User: The target is holo-[acyl-carrier-protein] synthase from Bacillota: MVKGIGIDLIEINRVKEVFLRFPQKFVERIFTEAEQDYIFSHKNLYPYLAVRFAAKEAVMKSLGCGWGEIGFKEIEVIRNDSGKPGVRLSGRALQRAKNLKITEVLISLSHSRNYGIAQAVSQ

The starting binder is a nanobody, numbered sequentially: QVQLVESGGGLVQPGGSLRLSCAASGFTSDILSMGWYRQAPGKQRELVARFNRDGGTIYADSVKGRFTISGDNAKNTVYLQMNSLKPEDTAVYYCNALSISRGRRARLPNYWGQGTQVTVSS

Predicted complex (target, then binder):
Amino acid sequence: MVKGIGIDLIEINRVKEVFLRFPQKFVERIFTEAEQDYIFSHKNLYPYLAVRFAAKEAVMKSLGCGWGEIGFKEIEVIRNDSGKPGVRLSGRALQRAKNLKITEVLISLSHSRNYGIAQAVSQ
Amino acid sequence: QVQLVESGGGLVQPGGSLRLSCAASGFTSDILSMGWYRQAPGKQRELVARFNRDGGTIYADSVKGRFTISGDNAKNTVYLQMNSLKPEDTAVYYCNALSISRGRRARLPNYWGQGTQVTVSS
Repeated sequence: MVKGIGIDLIEINRVKEVFLRFPQKFVERIFTEAEQDYIFSHKNLYPYLAVRFAAKEAVMKSLGCGWGEIGFKEIEVIRNDSGKPGVRLSGRALQRAKNLKITEVLISLSHSRNYGIAQAVSQ
Repeated sequence: QVQLVESGGGLVQPGGSLRLSCAASGFTSDILSMGWYRQAPGKQRELVARFNRDGGTIYADSVKGRFTISGDNAKNTVYLQMNSLKPEDTAVYYCNALSISRGRRARLPNYWGQGTQVTVSS
């Protein structure tokens, strides 16, 4: 049974500009080390950066949360060997999911030249 | 050893122009972006402009239309053309280079120059 859904559409260049103003502070606040390793392994890193940021927004929406209730790093975008994206929850995000009887959060990610989009389904 | 060498600062009258340059050397990894920040006495360091490896640029609102950043990726050098200078532009200007290291663990080290003084006399 679906308990929540979230979607986030984002302009890649907007995320790029925020990142490049203060890159270390931005990535340390938003992304886990594993996410950083994946994003920065790409030559054209900005779509991957933006889409992973959108994924965290989408997952947060699917949990019915606002920022301040959970942290960005508590929603970790992971990747299996096939390259399909997944989500690992920790901390307050995990506790929120348990309280809502959510056992699984599924995501789907896509981007074009200028936009990234992420959808999350909590169930 | 990583070094950033700034040049081009100095004293100039209001309405004048200066051109700053910053050459980066000693990097063993890719430079993702270079730029200029400034700090006036008693103020926090603020962004002036950045030049990205892909050719994109970012400017602070206070300098947009007056300052132009450009770069030469092959030489790891960035230039800041400062036109229509105002007393409010008086500050120490710091070059910054953001690098990316993709070894076992990705890192985003950044490096700062020693700064060059720009003074716009009233």

Model: All structures and binding effects here are model predictions, so experiments might show something different.

User: Do the binder edits Asn52 to Tyr and Leu98 to Pro improve or worsen binding? The old residues pack on target Leu20 and Pro23, respectively.

Model: They worsen predicted binding, so the starting design stays. No reliable pose emerges. Tyrosine may crowd the interface, or proline may distort CDR3.

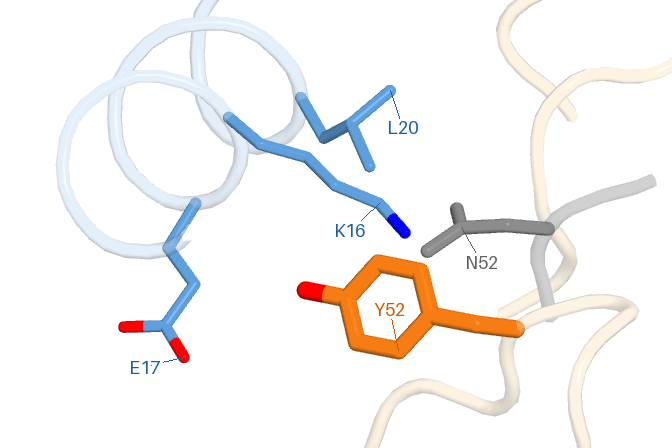
Asn52 to Tyr near target Lys16, Glu17 and Leu20, with the old side chain gray, the new one orange and target residues blue. Each close-up shows one of several predicted models, with close polar atoms joined by dashes; a bond that most other predictions lack is treated as absent in the text.

User: Is binding preserved, improved or reduced following Ile58 to Leu and Ala106 to Asn? Ile58 packs on target Glu17 and Leu20, while Ala106 rests on target Phe40 and its backbone hydrogen-bonds to target Asp37.

Model: Predicted binding improves, making this the best design so far. Leu58 also reaches target Arg21, and Asn106 adds a hydrogen bond to the backbone of target Asp37. Either could explain the gain.

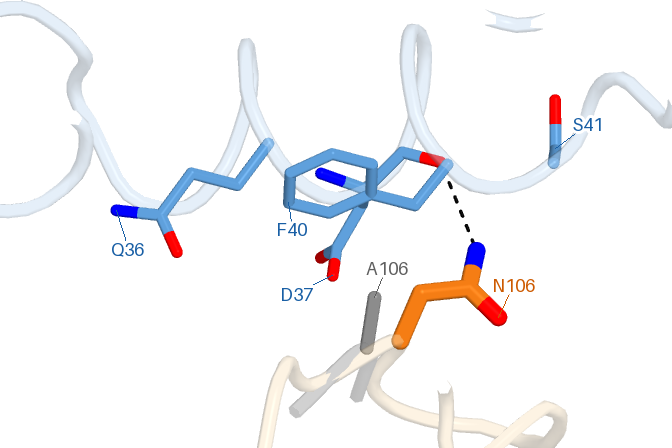
Ala106 to Asn near target Gln36, Asp37, Phe40 and Ser41.

User: Do Asn52 to Val and Gly56 to Ser gain affinity? Asn52 now only grazes target Lys16 and Leu20, and Gly56 has no steady contact.

Model: Yes, predicted affinity improves, and both edits carry forward. Val52 packs on target Leu20, and Ser56 hydrogen-bonds to target Lys16. A compact hydrophobic group probably suits that leucine, though the edits' contributions are not separated.

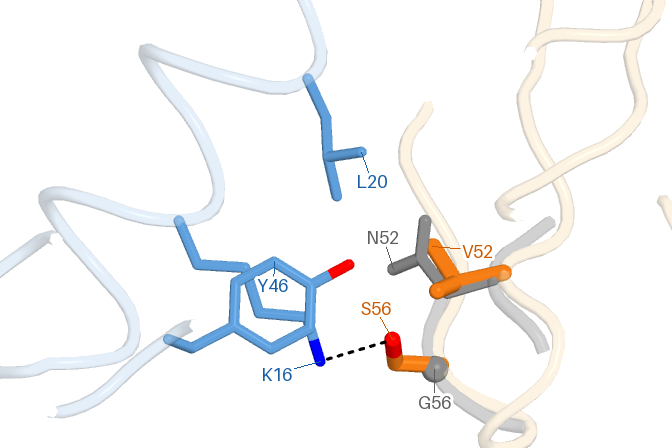
Asn52 to Val and Gly56 to Ser near target Lys16, Leu20 and Tyr46.

User: Is the interaction likely to be reinforced by Leu108 to Tyr? This CDR3 leucine packs against target Phe19, Pro23, Gln24, Val27 and Phe40.

Model: No, it is predicted to be badly undermined, so Leu108 stays. Tyrosine hydrogen-bonds to target Gln36 but loses Phe19, Pro23 and Gln24. Its ring probably fits this largely hydrophobic patch poorly.

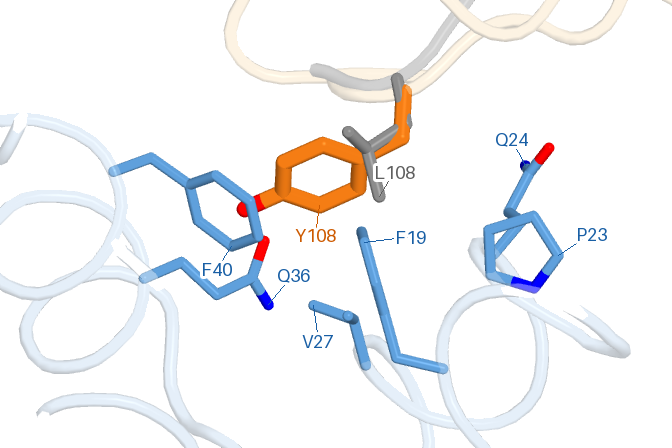
Leu108 to Tyr among target Phe19, Pro23, Gln24, Val27, Gln36 and Phe40.

User: Does Ser33 to Ala, at a CDR1 position with no steady target contact, help or hurt binding?

Model: It helps in the predictions and joins the best design so far. Alanine makes no steady contact either, although binder Arg104 gains a salt bridge to target Glu33. The effect is presumably indirect.

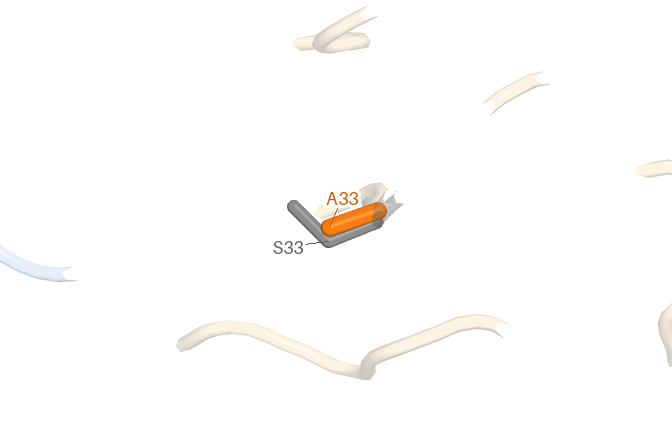
Ser33 to Ala, with no target residue close enough to draw.

User: How does binding fare following Arg53 to Ser and Asn110 to Gln? The old residues just brush target Lys43 and Gln24, respectively.

Model: Predicted binding is preserved, and neither edit is kept. Ser53 has no steady contact and Gln110 only grazes target Pro23, so little seems to be at stake.

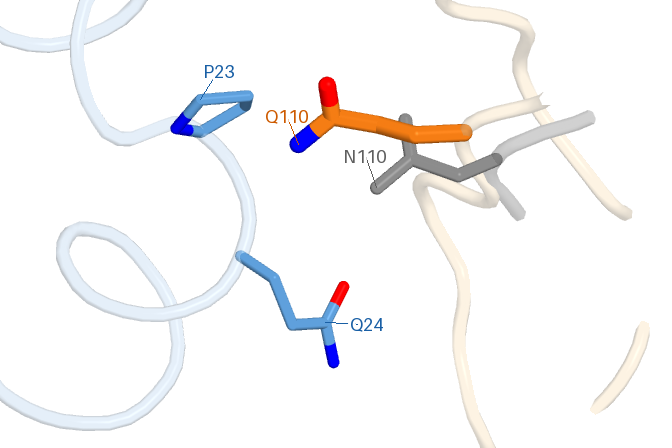
Asn110 to Gln near target Pro23 and Gln24.

User: Do Leu58 to Phe and Asn110 to Ser raise affinity? Leu58 lies against target Glu17, Leu20 and Arg21, and Asn110 skims target Gln24.

Model: No, predicted affinity falls sharply, and both are dropped. Phe58 trades target Arg21 for Lys16, Ser110 makes no steady contact, and binder Val52 loses target Leu20. The ring may displace its CDR2 neighbors, though serine could contribute.

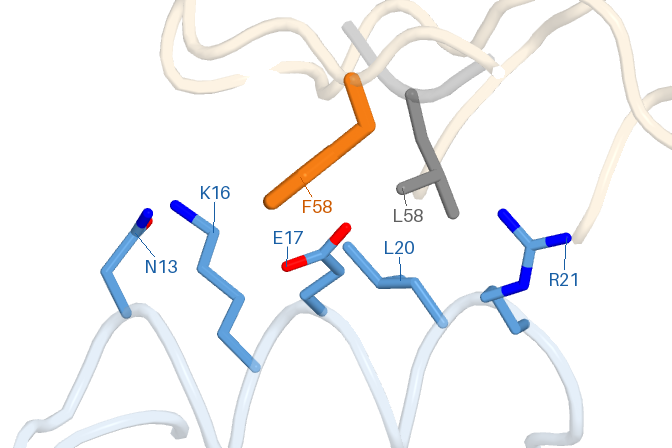
Leu58 to Phe near target Asn13, Lys16, Glu17, Leu20 and Arg21.

User: Would Ser56 to Gln and Asn110 to Tyr reinforce the interaction? Ser56 hydrogen-bonds to target Lys16, and Asn110 lightly touches target Gln24.

Model: No, it is predicted to stay about as it is, and neither is adopted. Gln56 keeps the bond and packs on target Lys16, while Tyr110 packs on target Pro23 and Gln24. Losing binder Arg104's salt bridge may offset that packing.

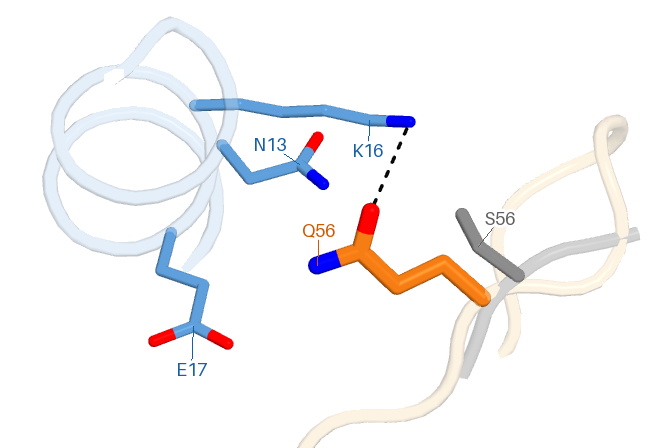
Ser56 to Gln near target Asn13, Lys16 and Glu17.

User: Do Val52 to Phe and Arg53 to Lys improve or worsen binding? Val52 packs on target Leu20, and Arg53 grazes target Lys43.

Model: They greatly worsen predicted binding and are discarded. Lys53 has no steady contact. Phe52 still meets target Leu20, but binder Arg50 loses its hydrogen bond there and Leu58 its packing. Crowding by the ring seems likely, echoing the Tyr52 variant.

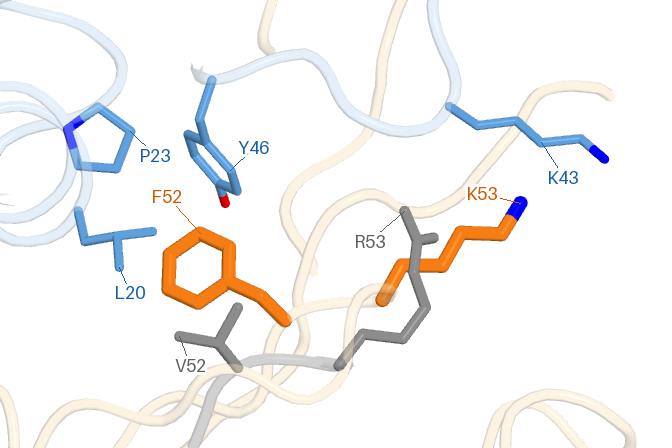
Val52 to Phe and Arg53 to Lys near target Leu20, Pro23, Lys43 and Tyr46.

User: Is binding preserved following Leu58 to Asp and Pro109 to Ile? Leu58 contacts target Glu17, Leu20 and Arg21, and Pro109 skims target Gln24.

Model: Yes, predicted binding holds, and the best design so far is unchanged. The pose shifts, Ile109 has no steady contact, and Asp58 forms a salt bridge with target Arg21, which may compensate for the lost packing.

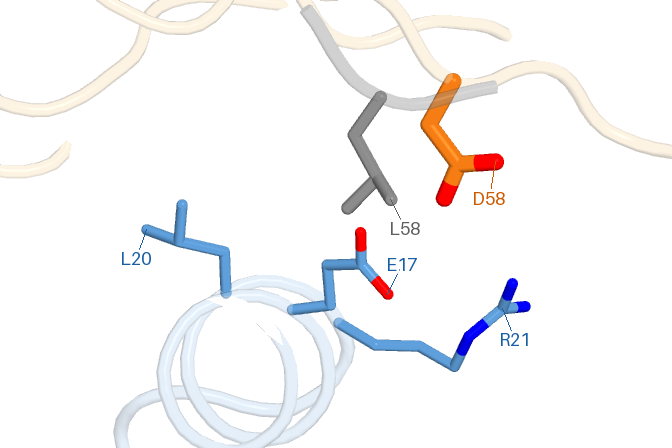
Leu58 to Asp near target Glu17, Leu20 and Arg21.

User: Are Leu32 to Val and Arg50 to Glu gain-of-affinity edits? Leu32 packs on target Phe19, while Arg50 packs on target Leu20 and hydrogen-bonds to its backbone.

Model: No, predicted affinity drops steeply, and neither is kept. The pose becomes too uncertain to read contacts from. Glutamate cannot donate arginine's hydrogen bond, a plausible cause, though the shorter valine may also matter.

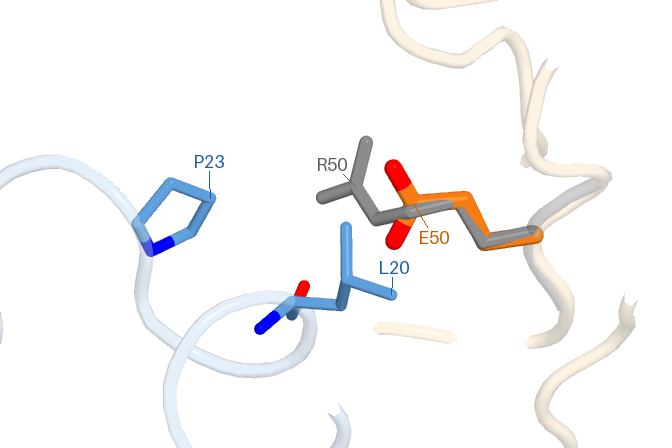
Arg50 to Glu near target Leu20 and Pro23, with the variant laid onto the earlier design's pose.

User: Is Arg107 to Leu likely to strengthen the interaction? Arg107 packs on target Gln36, Asp37 and Phe40 and forms a salt bridge with Asp37.

Model: No, the prediction is about the same, so arginine stays. Leucine retains the packing on target Gln36 and Phe40, suggesting the salt bridge is dispensable.

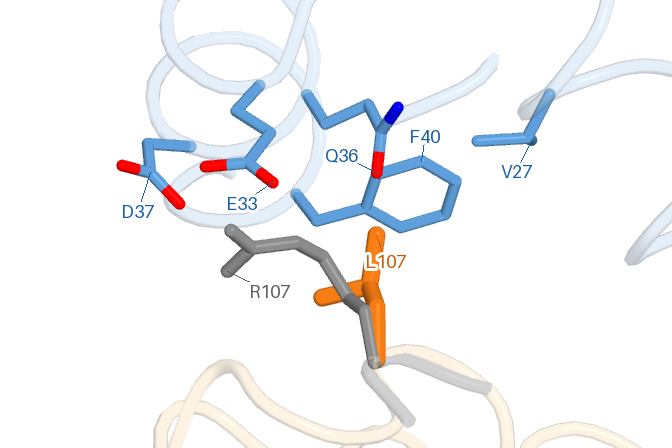
Arg107 to Leu near target Val27, Glu33, Gln36, Asp37 and Phe40.

User: Can you tell me whether Arg53 to Asn improves or worsens binding? The arginine only brushes target Lys43.

Model: Neither; it looks neutral in the predictions and is not adopted. Asn53 has no steady contact, consistent with a position that contributes little.

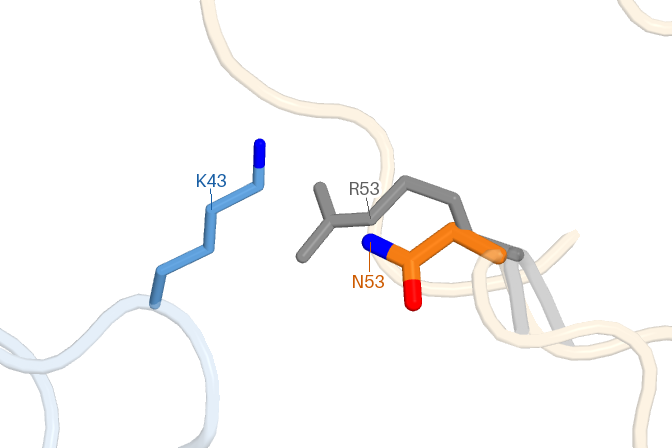
Arg53 to Asn near target Lys43.

User: What happens to binding following Asp30 to Pro and Pro109 to Ala? Asp30 has no steady contact, and Pro109 grazes target Gln24.

Model: Predicted binding improves, giving a new best design so far. Neither new residue contacts the target steadily, but binder Leu32 moves from target Phe19 to Leu45, and binder Arg105 packs on target Glu33 and Asp37. Moving prolines may reshape the loops, though the contacts leave the cause unclear.

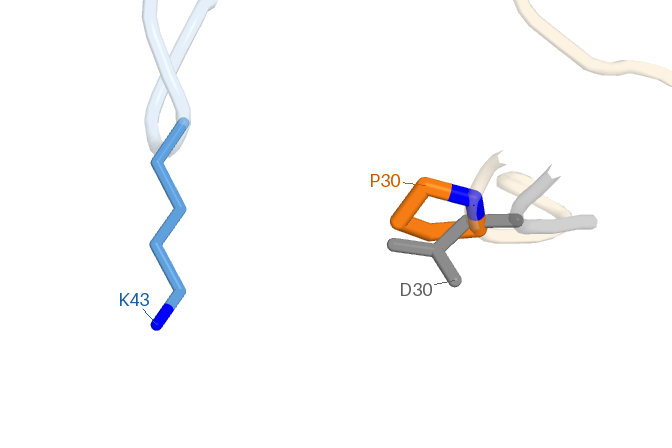
Asp30 to Pro near target Lys43.

User: Do Leu108 to His and Asn110 to Tyr increase affinity? Leu108 covers the target's Phe19, Val27 and Phe40 patch, and Asn110 now hydrogen-bonds to target Gln24.

Model: No, predicted affinity is far lower, and both are rejected. The pose shifts, with Tyr110 packing on target Gln24 and His108 merely grazing it. Tyr110 appeared earlier in a neutral variant, so losing leucine is the likelier cause.

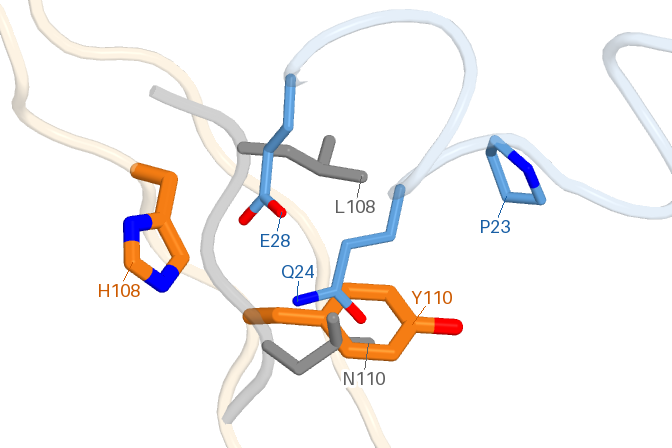
Leu108 to His and Asn110 to Tyr near target Pro23, Gln24 and Glu28, with the old binder laid onto the new pose.

User: Might Leu32 to Met and Leu108 to Ser reinforce the interaction? Leu32 packs on target Leu45, and Leu108 on that same hydrophobic patch.

Model: No, it is predicted to weaken severely, and neither is kept. In a shifted pose, Met32 meets target Phe40, while Ser108 leaves the patch and hydrogen-bonds to target Glu28. Serine is probably too small and polar to anchor the loop, though methionine may share responsibility.

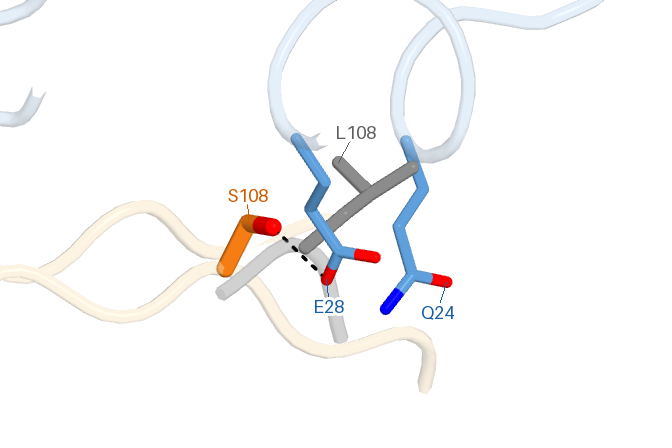
Leu108 to Ser near target Gln24 and Glu28, with the old binder laid onto the new pose.

User: Which design is best overall?

Model: It combines Asp30 to Pro, Ser33 to Ala, Asn52 to Val, Gly56 to Ser, Ile58 to Leu, Ala106 to Asn and Pro109 to Ala. Its modelled interface is confident, and its predicted binding is far better than the start's: QVQLVESGGGLVQPGGSLRLSCAASGFTSPILAMGWYRQAPGKQRELVARFVRDGSTLYADSVKGRFTISGDNAKNTVYLQMNSLKPEDTAVYYCNALSISRGRRNRLANYWGQGTQVTVSS

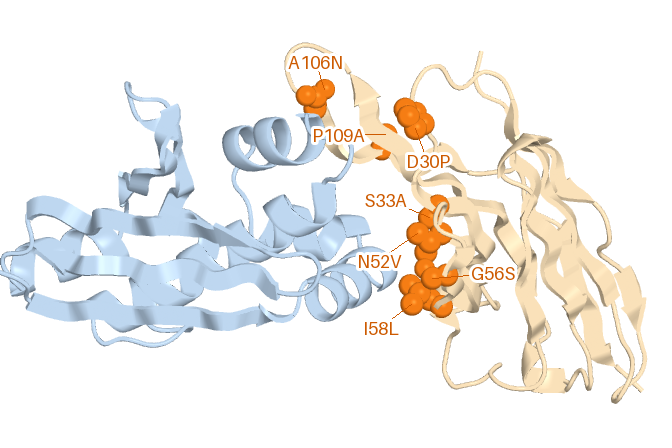
The final complex, with the target pale blue, the binder pale orange and side chains that differ from the start as orange spheres.

User: What does this target want from a binder?

Model: The predictions favor hydrophobic side chains of moderate size against its helices. Binder Leu108 covers target Phe19, Pro23, Gln24, Val27 and Phe40, while binder Val52 and Leu58 pack on target Leu20. Around these, the favored design bonds binder Arg50 to the backbone of target Leu20, Asn106 to target Asp37, Asp54 to target Lys16 and Arg105 to target Glu33.

Binder positions 53 and 107 appear tolerant. The predictions argue against replacing Leu108 with tyrosine, histidine or serine, and against aromatic rings at 52 or 58, glutamate at 50 and proline at 98, although only Leu108 to Tyr is assessed on its own.